Scientist: The target is a nucleotidyltransferase domain-containing protein from Bacillota, and the binder is a 93-residue minibinder.

Target: MYLDMCKLITKRIKNRNIHIADIKEDYIDNIISSADLCDQINRIILFGSAAEDRCTEQSDIDIAVFGSQTKSRMYASKGYKAFIQAVVSYGGAQDYDILYFDDRKTYSGGIMSDIQKGEVLYSRG

Starting design: NKIIEAFVDFIESLLPEGFSEDKMFDKLFQFIAKNQKEIEEEFGDNKEKLLDALIEKLKDRGYSKQNLEILQSQLKIVLLDLDDDDDDDEEEQ

In silico complex, binder last:
């Protein structure tokens, strides 16, 4: 395993730099561009292998979405469904692991530790 | 029916004892969104029939009543788009 199937590249988002797996850049661009389909998304954070130098072609893209609605309302909304459809339909075979968190709540635990180490892909303010 | 079998296989992968209810909800939503076109083509206006068929198949597999009730509630939201505003939600008052 000495061929770099995945390298971290620097990507400029507005006024900050993030580091993402090069082989996932197109999918990540699609996530960012799709976020405006849903007015209730506050932040999207990339975590897991696509934010680290251990990513492969077969790796999932792990994102955490923080929004301003309860999960039930968000999942019943047309805007969030349009966002998820735009993301998961792009690229055919790429798998995603998309978590939703109500930004008005406080969360803890192991998965939140991983998310805190991630890269902010989208932030509305 | 291909979509029903795929759906059952997917749900079974999510229903081990001790599975997190929140994680199941996320995974169900993502699966339905990814397969929305096929679901519309096969079931159109009869998505409630799909929901009932899924619950029936999982009941035959011996899953607990509690897990089936949670799954049914989640499927109503993500498959039928039933925004109950059942909420606990308190946004403003």

How does the binder sit?

Colleague: Every structure and effect here is computed, with no experimental confirmation. The binder's second helix lies across target Tyr75, Ile84 and Val88, forming salt bridges with target Lys71, Asp95 and Asp97. Its fourth helix also meets Tyr75, and the acidic stretch beyond reaches target Lys81, Arg73 and Arg104.

Scientist: Consider F25M+D83P+D84S. Binder Phe25 rests on target Lys71, Ser72 and Tyr75, Asp83 grazes target Arg73 and Ala76, and Asp84 has no stable contact. Does this raise, lower or preserve binding?

Colleague: It raises predicted binding, and all three edits carry forward. Met25 keeps target Lys71 and Tyr75, Pro83 settles against target Arg73 and Ala76, and Ser84 makes a backbone hydrogen bond with target Ser72. A stiffer, less charged loop may help, though no edit can be credited individually.

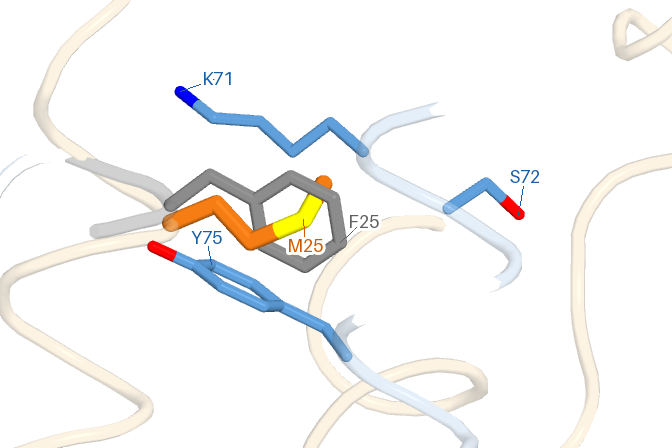
F25M beside target Lys71, Ser72 and Tyr75, with the old side chain gray, the new one orange and target residues blue. Throughout, dashed lines are the polar contacts of just the one model drawn; a bond that most other predictions lack is treated as absent in the text.

Scientist: Binder Asp81 forms a salt bridge with target Lys81. How does D81E compare with the best design so far?

Colleague: It is predicted to bind far more weakly. Glu81 keeps the bridge, but binder Pro83 loses target Arg73 and binder Ser84 loses target Ser72. The extra methylene may displace the loop.

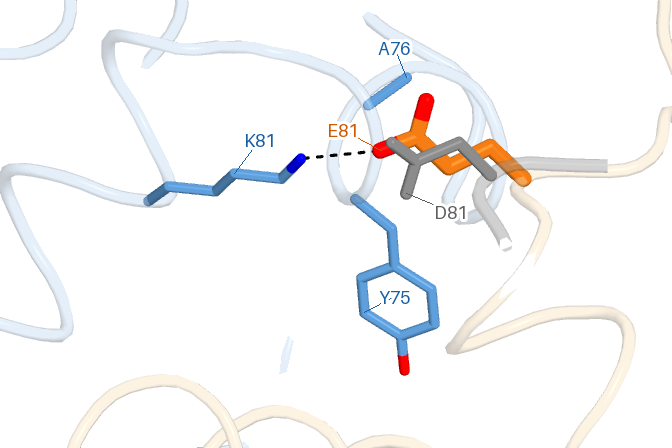
D81E near target Tyr75, Ala76 and Lys81, with the old binder overlaid on the new pose.

Scientist: D81I+S84N changes that same aspartate and the binder serine bonded to target Ser72. Any binding benefit?

Colleague: None, it's a large predicted liability. Ile81 trades the bridge for target Tyr75, Asn84 finds no lasting partner, and the binder shifts. A branched side chain may suit this loop poorly, but either edit could be responsible.

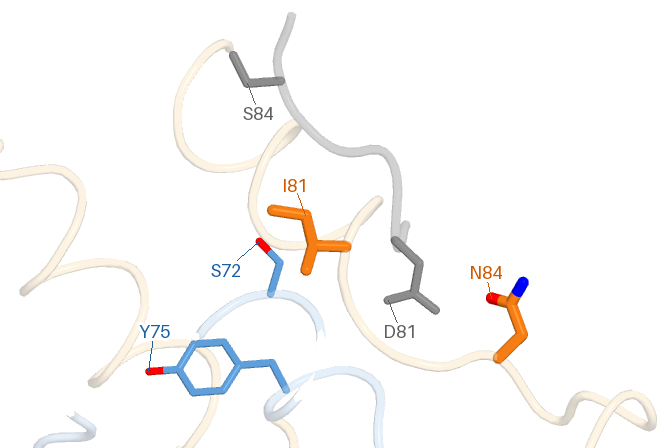
D81I+S84N near target Ser72 and Tyr75, with the old binder overlaid on the new pose.

Scientist: Binder Ala53, in the third helix, makes no regular contact with the target. Is A53L an upgrade or a downgrade?

Colleague: Neither, a sideways move in the prediction, so alanine stays. Leucine doesn't engage the target either, which probably explains it.

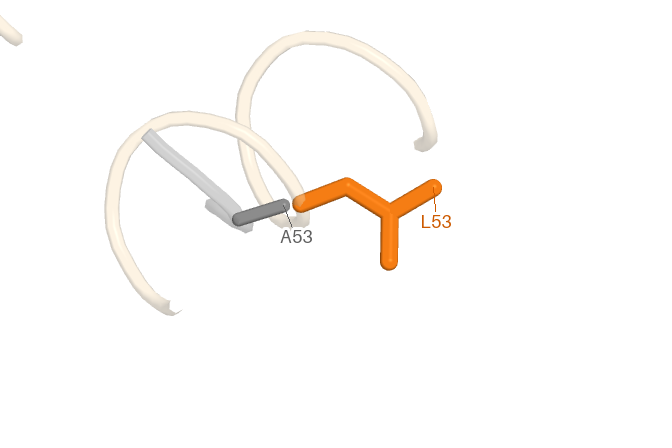
A53L, with no target residue close enough to draw.

Scientist: Binder Phe29 sits against target Tyr75, Tyr80, Lys81 and Ile84. Does F29I strengthen the hold?

Colleague: Yes, it strengthens predicted binding and is kept. Ile29 gives up target Ile84 but retains the others, while binder Ala33 gains a backbone hydrogen bond with target Gln85. A smaller hydrophobic side chain may let the helix seat better.

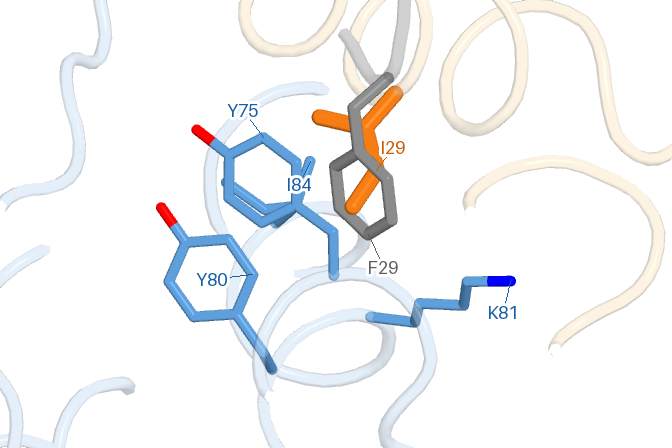
F29I among target Tyr75, Tyr80, Lys81 and Ile84.

Scientist: Binder Asp26 pairs with target Lys71 and hydrogen-bonds to target Tyr75. Binder Ala33 meets target Gln85, and Leu79 skims target Lys81. How would D26F+A33S+L79F fare?

Colleague: Likely far worse than the best design so far. Phe26 lies against target Ile84, Val88 and Tyr96 through Ile98, Ser33 loses the backbone bond, and Phe79 has no steady partner. The new hydrophobic contact may not repay the lost polar ones, though the edits can't be separated.

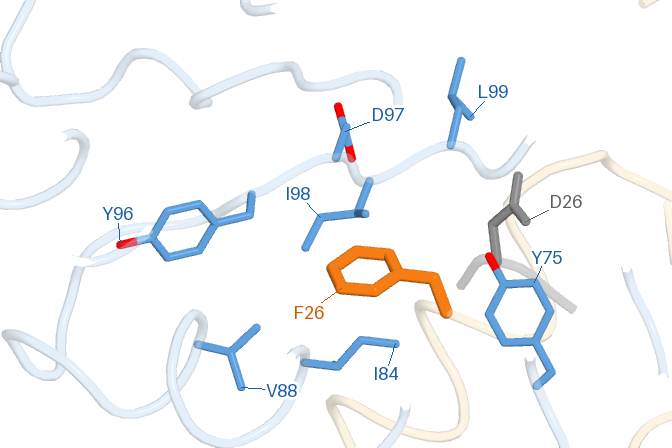
D26F with target Tyr75, Ile84, Val88 and Tyr96 through Leu99.

Scientist: Consider M25W+K27H+P83Q. Binder Met25 touches target Lys71 and Tyr75, Lys27 pairs with target Asp97, and Pro83 rests on target Ser72, Arg73 and Ala76. What happens to binding?

Colleague: Predicted binding drops sharply. Trp25 touches target Ser72 and Tyr75, His27 loses the salt bridge, and Gln83 disengages. Binder Ile77 and Val78 also leave Tyr75, perhaps crowded out by the tryptophan, though any of these edits could contribute.

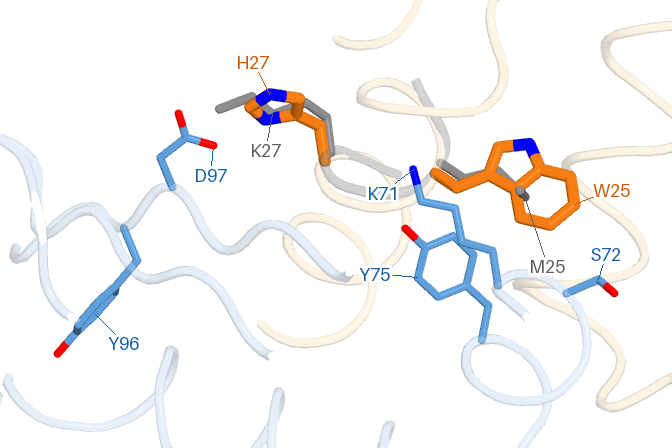
M25W+K27H near target Lys71, Ser72, Tyr75, Tyr96 and Asp97.

Scientist: K23P+M25F changes binder Lys23, which has no stable target contact, and that same methionine. Describe how it binds.

Colleague: Far more weakly than the best design so far, by prediction. Pro23 stays unengaged, Phe25 keeps only target Tyr75, and binder Asp22 loses a backbone bond with target Lys71. Proline lacks a backbone amide hydrogen and may disturb the helix, while the returning ring may also cost something.

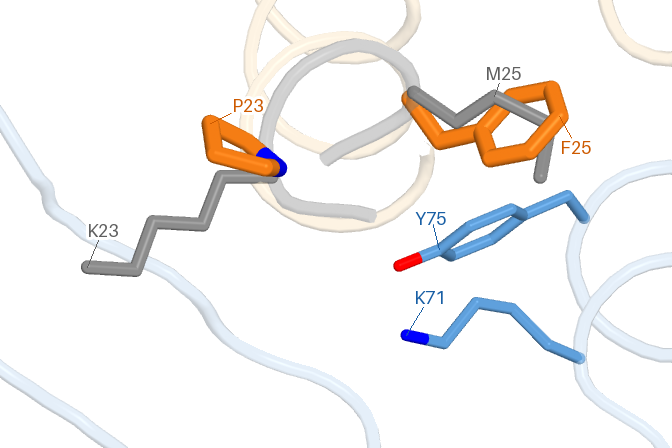
K23P+M25F near target Lys71 and Tyr75.

Scientist: Binder Leu79, in the fourth helix, only brushes target Lys81. Any binding benefit from L79Q?

Colleague: None, the predicted loss is large. Gln79 still only brushes that lysine, but binder Val78 leaves target Tyr75 and binder Pro83 leaves target Arg73 and Ala76. The leucine may support the binder's own packing, holding its neighbors in position.

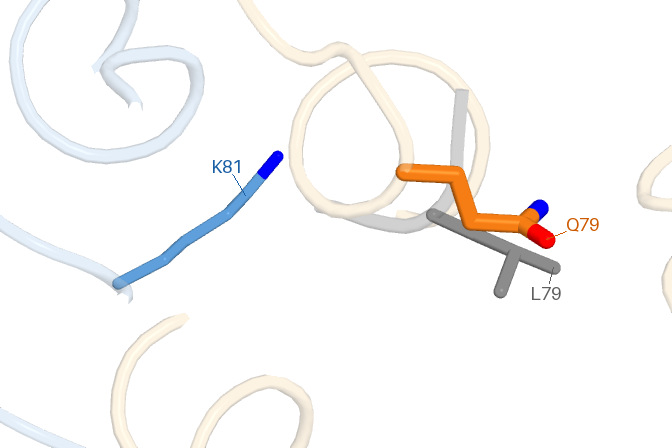
L79Q beside target Lys81.

Scientist: Binder Ile29 contacts target Tyr75, Tyr80 and Lys81. Binder Val78 touches that Tyr75 and makes a backbone bond with Lys81. Is I29Q+V78Q an upgrade or a downgrade?

Colleague: A predicted downgrade. Gln29 keeps the tyrosines and reaches target Ile84, while Gln78 keeps only the backbone bond. Binder Asp26 loses its polar partners and approaches the like charge of target Asp97. Polar amides probably suit this aromatic patch poorly.

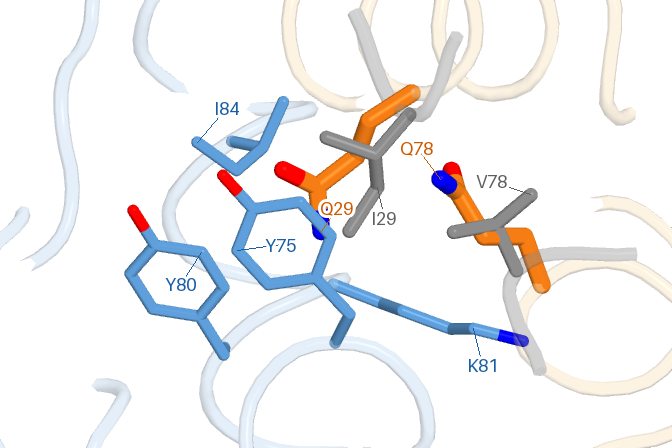
I29Q+V78Q with target Tyr75, Tyr80, Lys81 and Ile84.

Scientist: Binder Met24 has no steady target contact, Gln36 grazes target Gln85, and Val78 sits as before. Does M24I+Q36L+V78I strengthen the hold?

Colleague: No, predicted binding gets weaker. Ile24 and Leu36 add no contact, and Ile78 keeps its backbone bond but leaves target Tyr75, as glutamine did. Valine may simply fit best there, although neither trial isolates it.

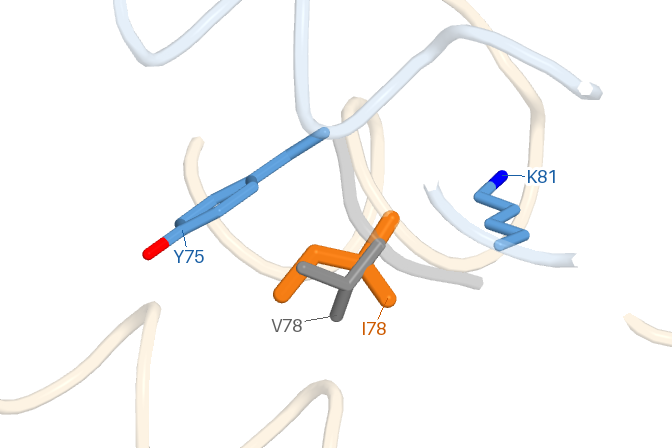
V78I near target Tyr75 and Lys81.

Scientist: Binder Asp22 has a backbone bond with target Lys71, and Leu79 skims target Lys81. How would D22E+L79Q fare?

Colleague: Likely far worse. Glu22 adds packing against target Lys71 and Gln79 makes a backbone bond with target Lys81, but the binder shifts and its Ile77 leaves target Tyr75. L79Q was very costly alone, so it could account for this.

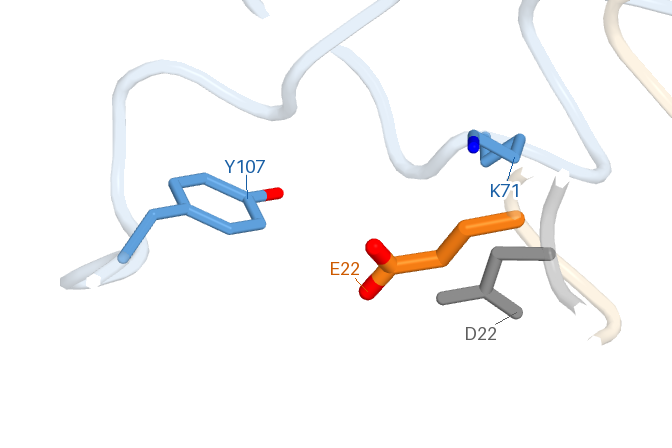
D22E near target Lys71 and Tyr107.

Scientist: Consider D26F+I77D. Binder Asp26 holds target Lys71 and Tyr75, and binder Ile77 leans on target Ser72 and Tyr75. Does binding rise, fall or hold?

Colleague: Predicted binding falls steeply, and the pose is too uncertain to read contacts from. Removing a polar anchor while putting a charge beside the tyrosine ring is a plausible cause.

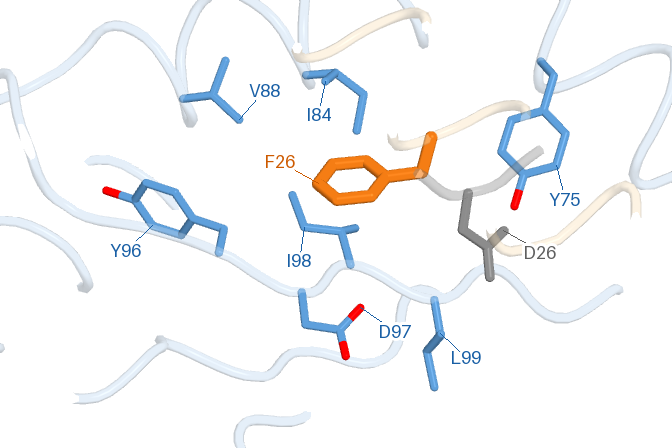
D26F with target Tyr75, Ile84, Val88 and Tyr96 through Leu99.

Scientist: Binder Gln30 touches target Val88 and hydrogen-bonds to the backbone of target Tyr96, while binder Gln36 grazes target Gln85. Describe how Q30V+Q36R binds.

Colleague: It is predicted to bind more tightly, and both edits carry forward. Val30 exchanges those contacts for target Ile98, and Arg36 lies against target Gln85. A compact hydrophobe may suit that strand, and arginine offers more reach, but their shares are unknown.

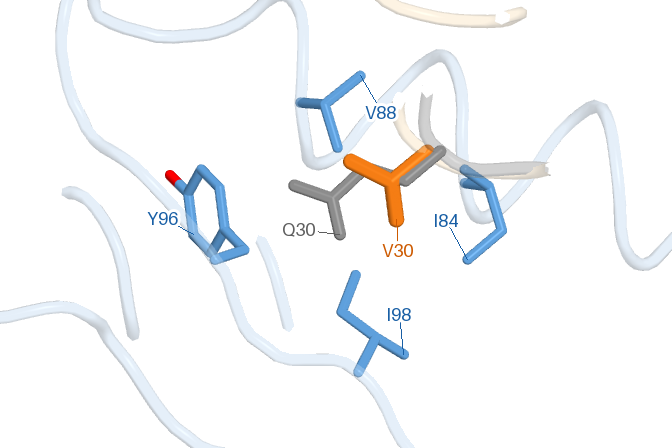
Q30V near target Ile84, Val88, Tyr96 and Ile98.

Scientist: Binder Glu91, in the acidic tail, has no lasting target contact. Any binding benefit from E91N?

Colleague: No predicted benefit or harm, so glutamate stays. Asn91 is equally unengaged, and binder Asp87 loses its packing on target Ser72 at no evident cost.

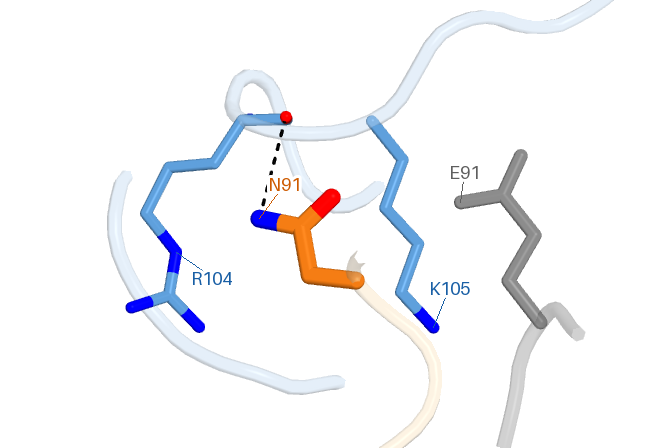
E91N near target Arg104 and Lys105, with the old binder overlaid on the new pose.

Scientist: Binder Asp26 now contacts target Lys71, Tyr75 and Leu99. Binder Lys34 touches target Val88, bonds to the Gln94 backbone and pairs with Asp95, while binder Asp88 has no steady partner. Is D26G+K34R+D88S an upgrade or a downgrade?

Colleague: A downgrade, as modelled. Gly26 only skims target Tyr75 and Ile98, Arg34 keeps just target Val88, and Ser88 stays unengaged. The lost salt bridges are a likely cause, and glycine may also loosen the helix.

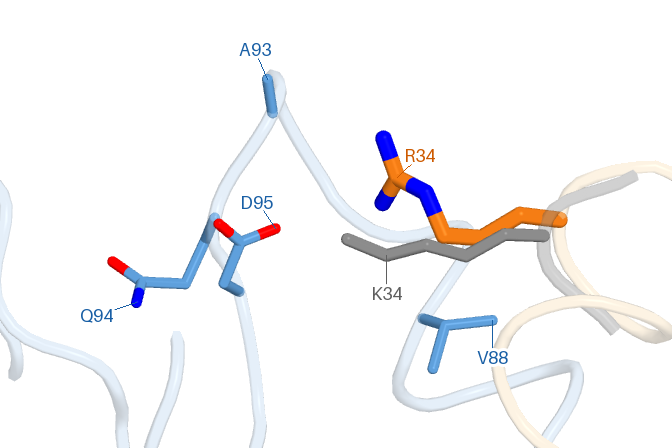
K34R near target Val88, Ala93, Gln94 and Asp95.

Scientist: Binder Gln72 makes no stable target contact, and binder Asp81 touches target Ala76 and pairs with target Lys81. Does Q72S+D81G strengthen the hold?

Colleague: No, predicted binding stays roughly where it was, and neither edit is kept. The new serine is unengaged, and Gly81 only grazes those partners. The bridge therefore looks dispensable. Given the glutamate and isoleucine results, size may matter more than charge here.

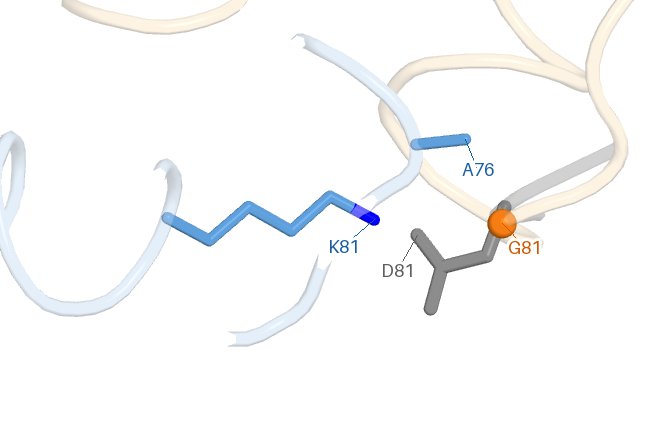
D81G beside target Ala76 and Lys81.

Scientist: I77A+D81G changes binder Ile77, which leans on target Ser72 and Tyr75, and that same aspartate. How would it fare?

Colleague: Likely far worse than the best design so far. Both new residues only skim the target, and binder Asp87 loses its packing on target Thr70 and Ser72. Since D81G was tolerated alongside Q72S, the lost bulk of Ile77 is the likelier cause.

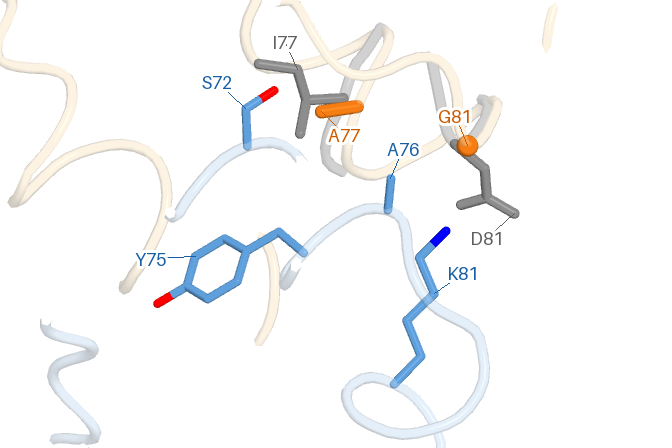
I77A+D81G near target Ser72, Tyr75, Ala76 and Lys81.

Scientist: Which design comes out best overall?

Colleague: The one carrying F25M+F29I+Q30V+Q36R+D83P+D84S. It is predicted to bind far better than the start, with a confidently modelled interface.

Final design: NKIIEAFVDFIESLLPEGFSEDKMMDKLIVFIAKNRKEIEEEFGDNKEKLLDALIEKLKDRGYSKQNLEILQSQLKIVLLDLPSDDDDDEEEQ

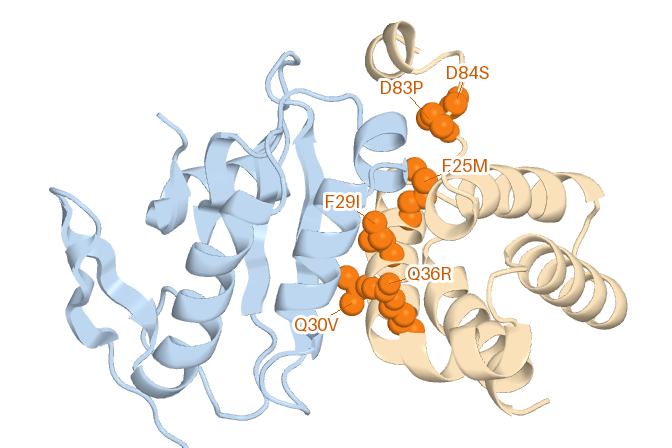
The final complex, with the target pale blue, the binder pale orange and side chains that differ from the start as orange spheres.

Scientist: So what does this target want from a binder?

Colleague: The predictions favor medium-sized hydrophobic side chains around target Tyr75, supplied by binder Met25, Ile29, Ile77 and Val78, with Leu79 probably supporting them. Isoleucine over phenylalanine at binder position 29 is the one gain traced to a single edit. Further along, they favor binder Val30 against target Ile98, and Ala33 and Arg36 against target Gln85.

Around that patch, they favor complementary charges, with binder Asp26 facing target Lys71, Lys27 facing Asp97, and Lys34 facing Asp95, though these were only changed alongside other edits. In the binder's loop, they favor a small residue at 81, followed by Pro83 and Ser84 against target Ser72, Arg73 and Ala76.

They disfavor a larger side chain at binder position 81 and glutamine at 79. With less certainty, they also disfavor aromatic rings at 25 and 26, polar residues at 29 and 78, and a small or charged residue at 77.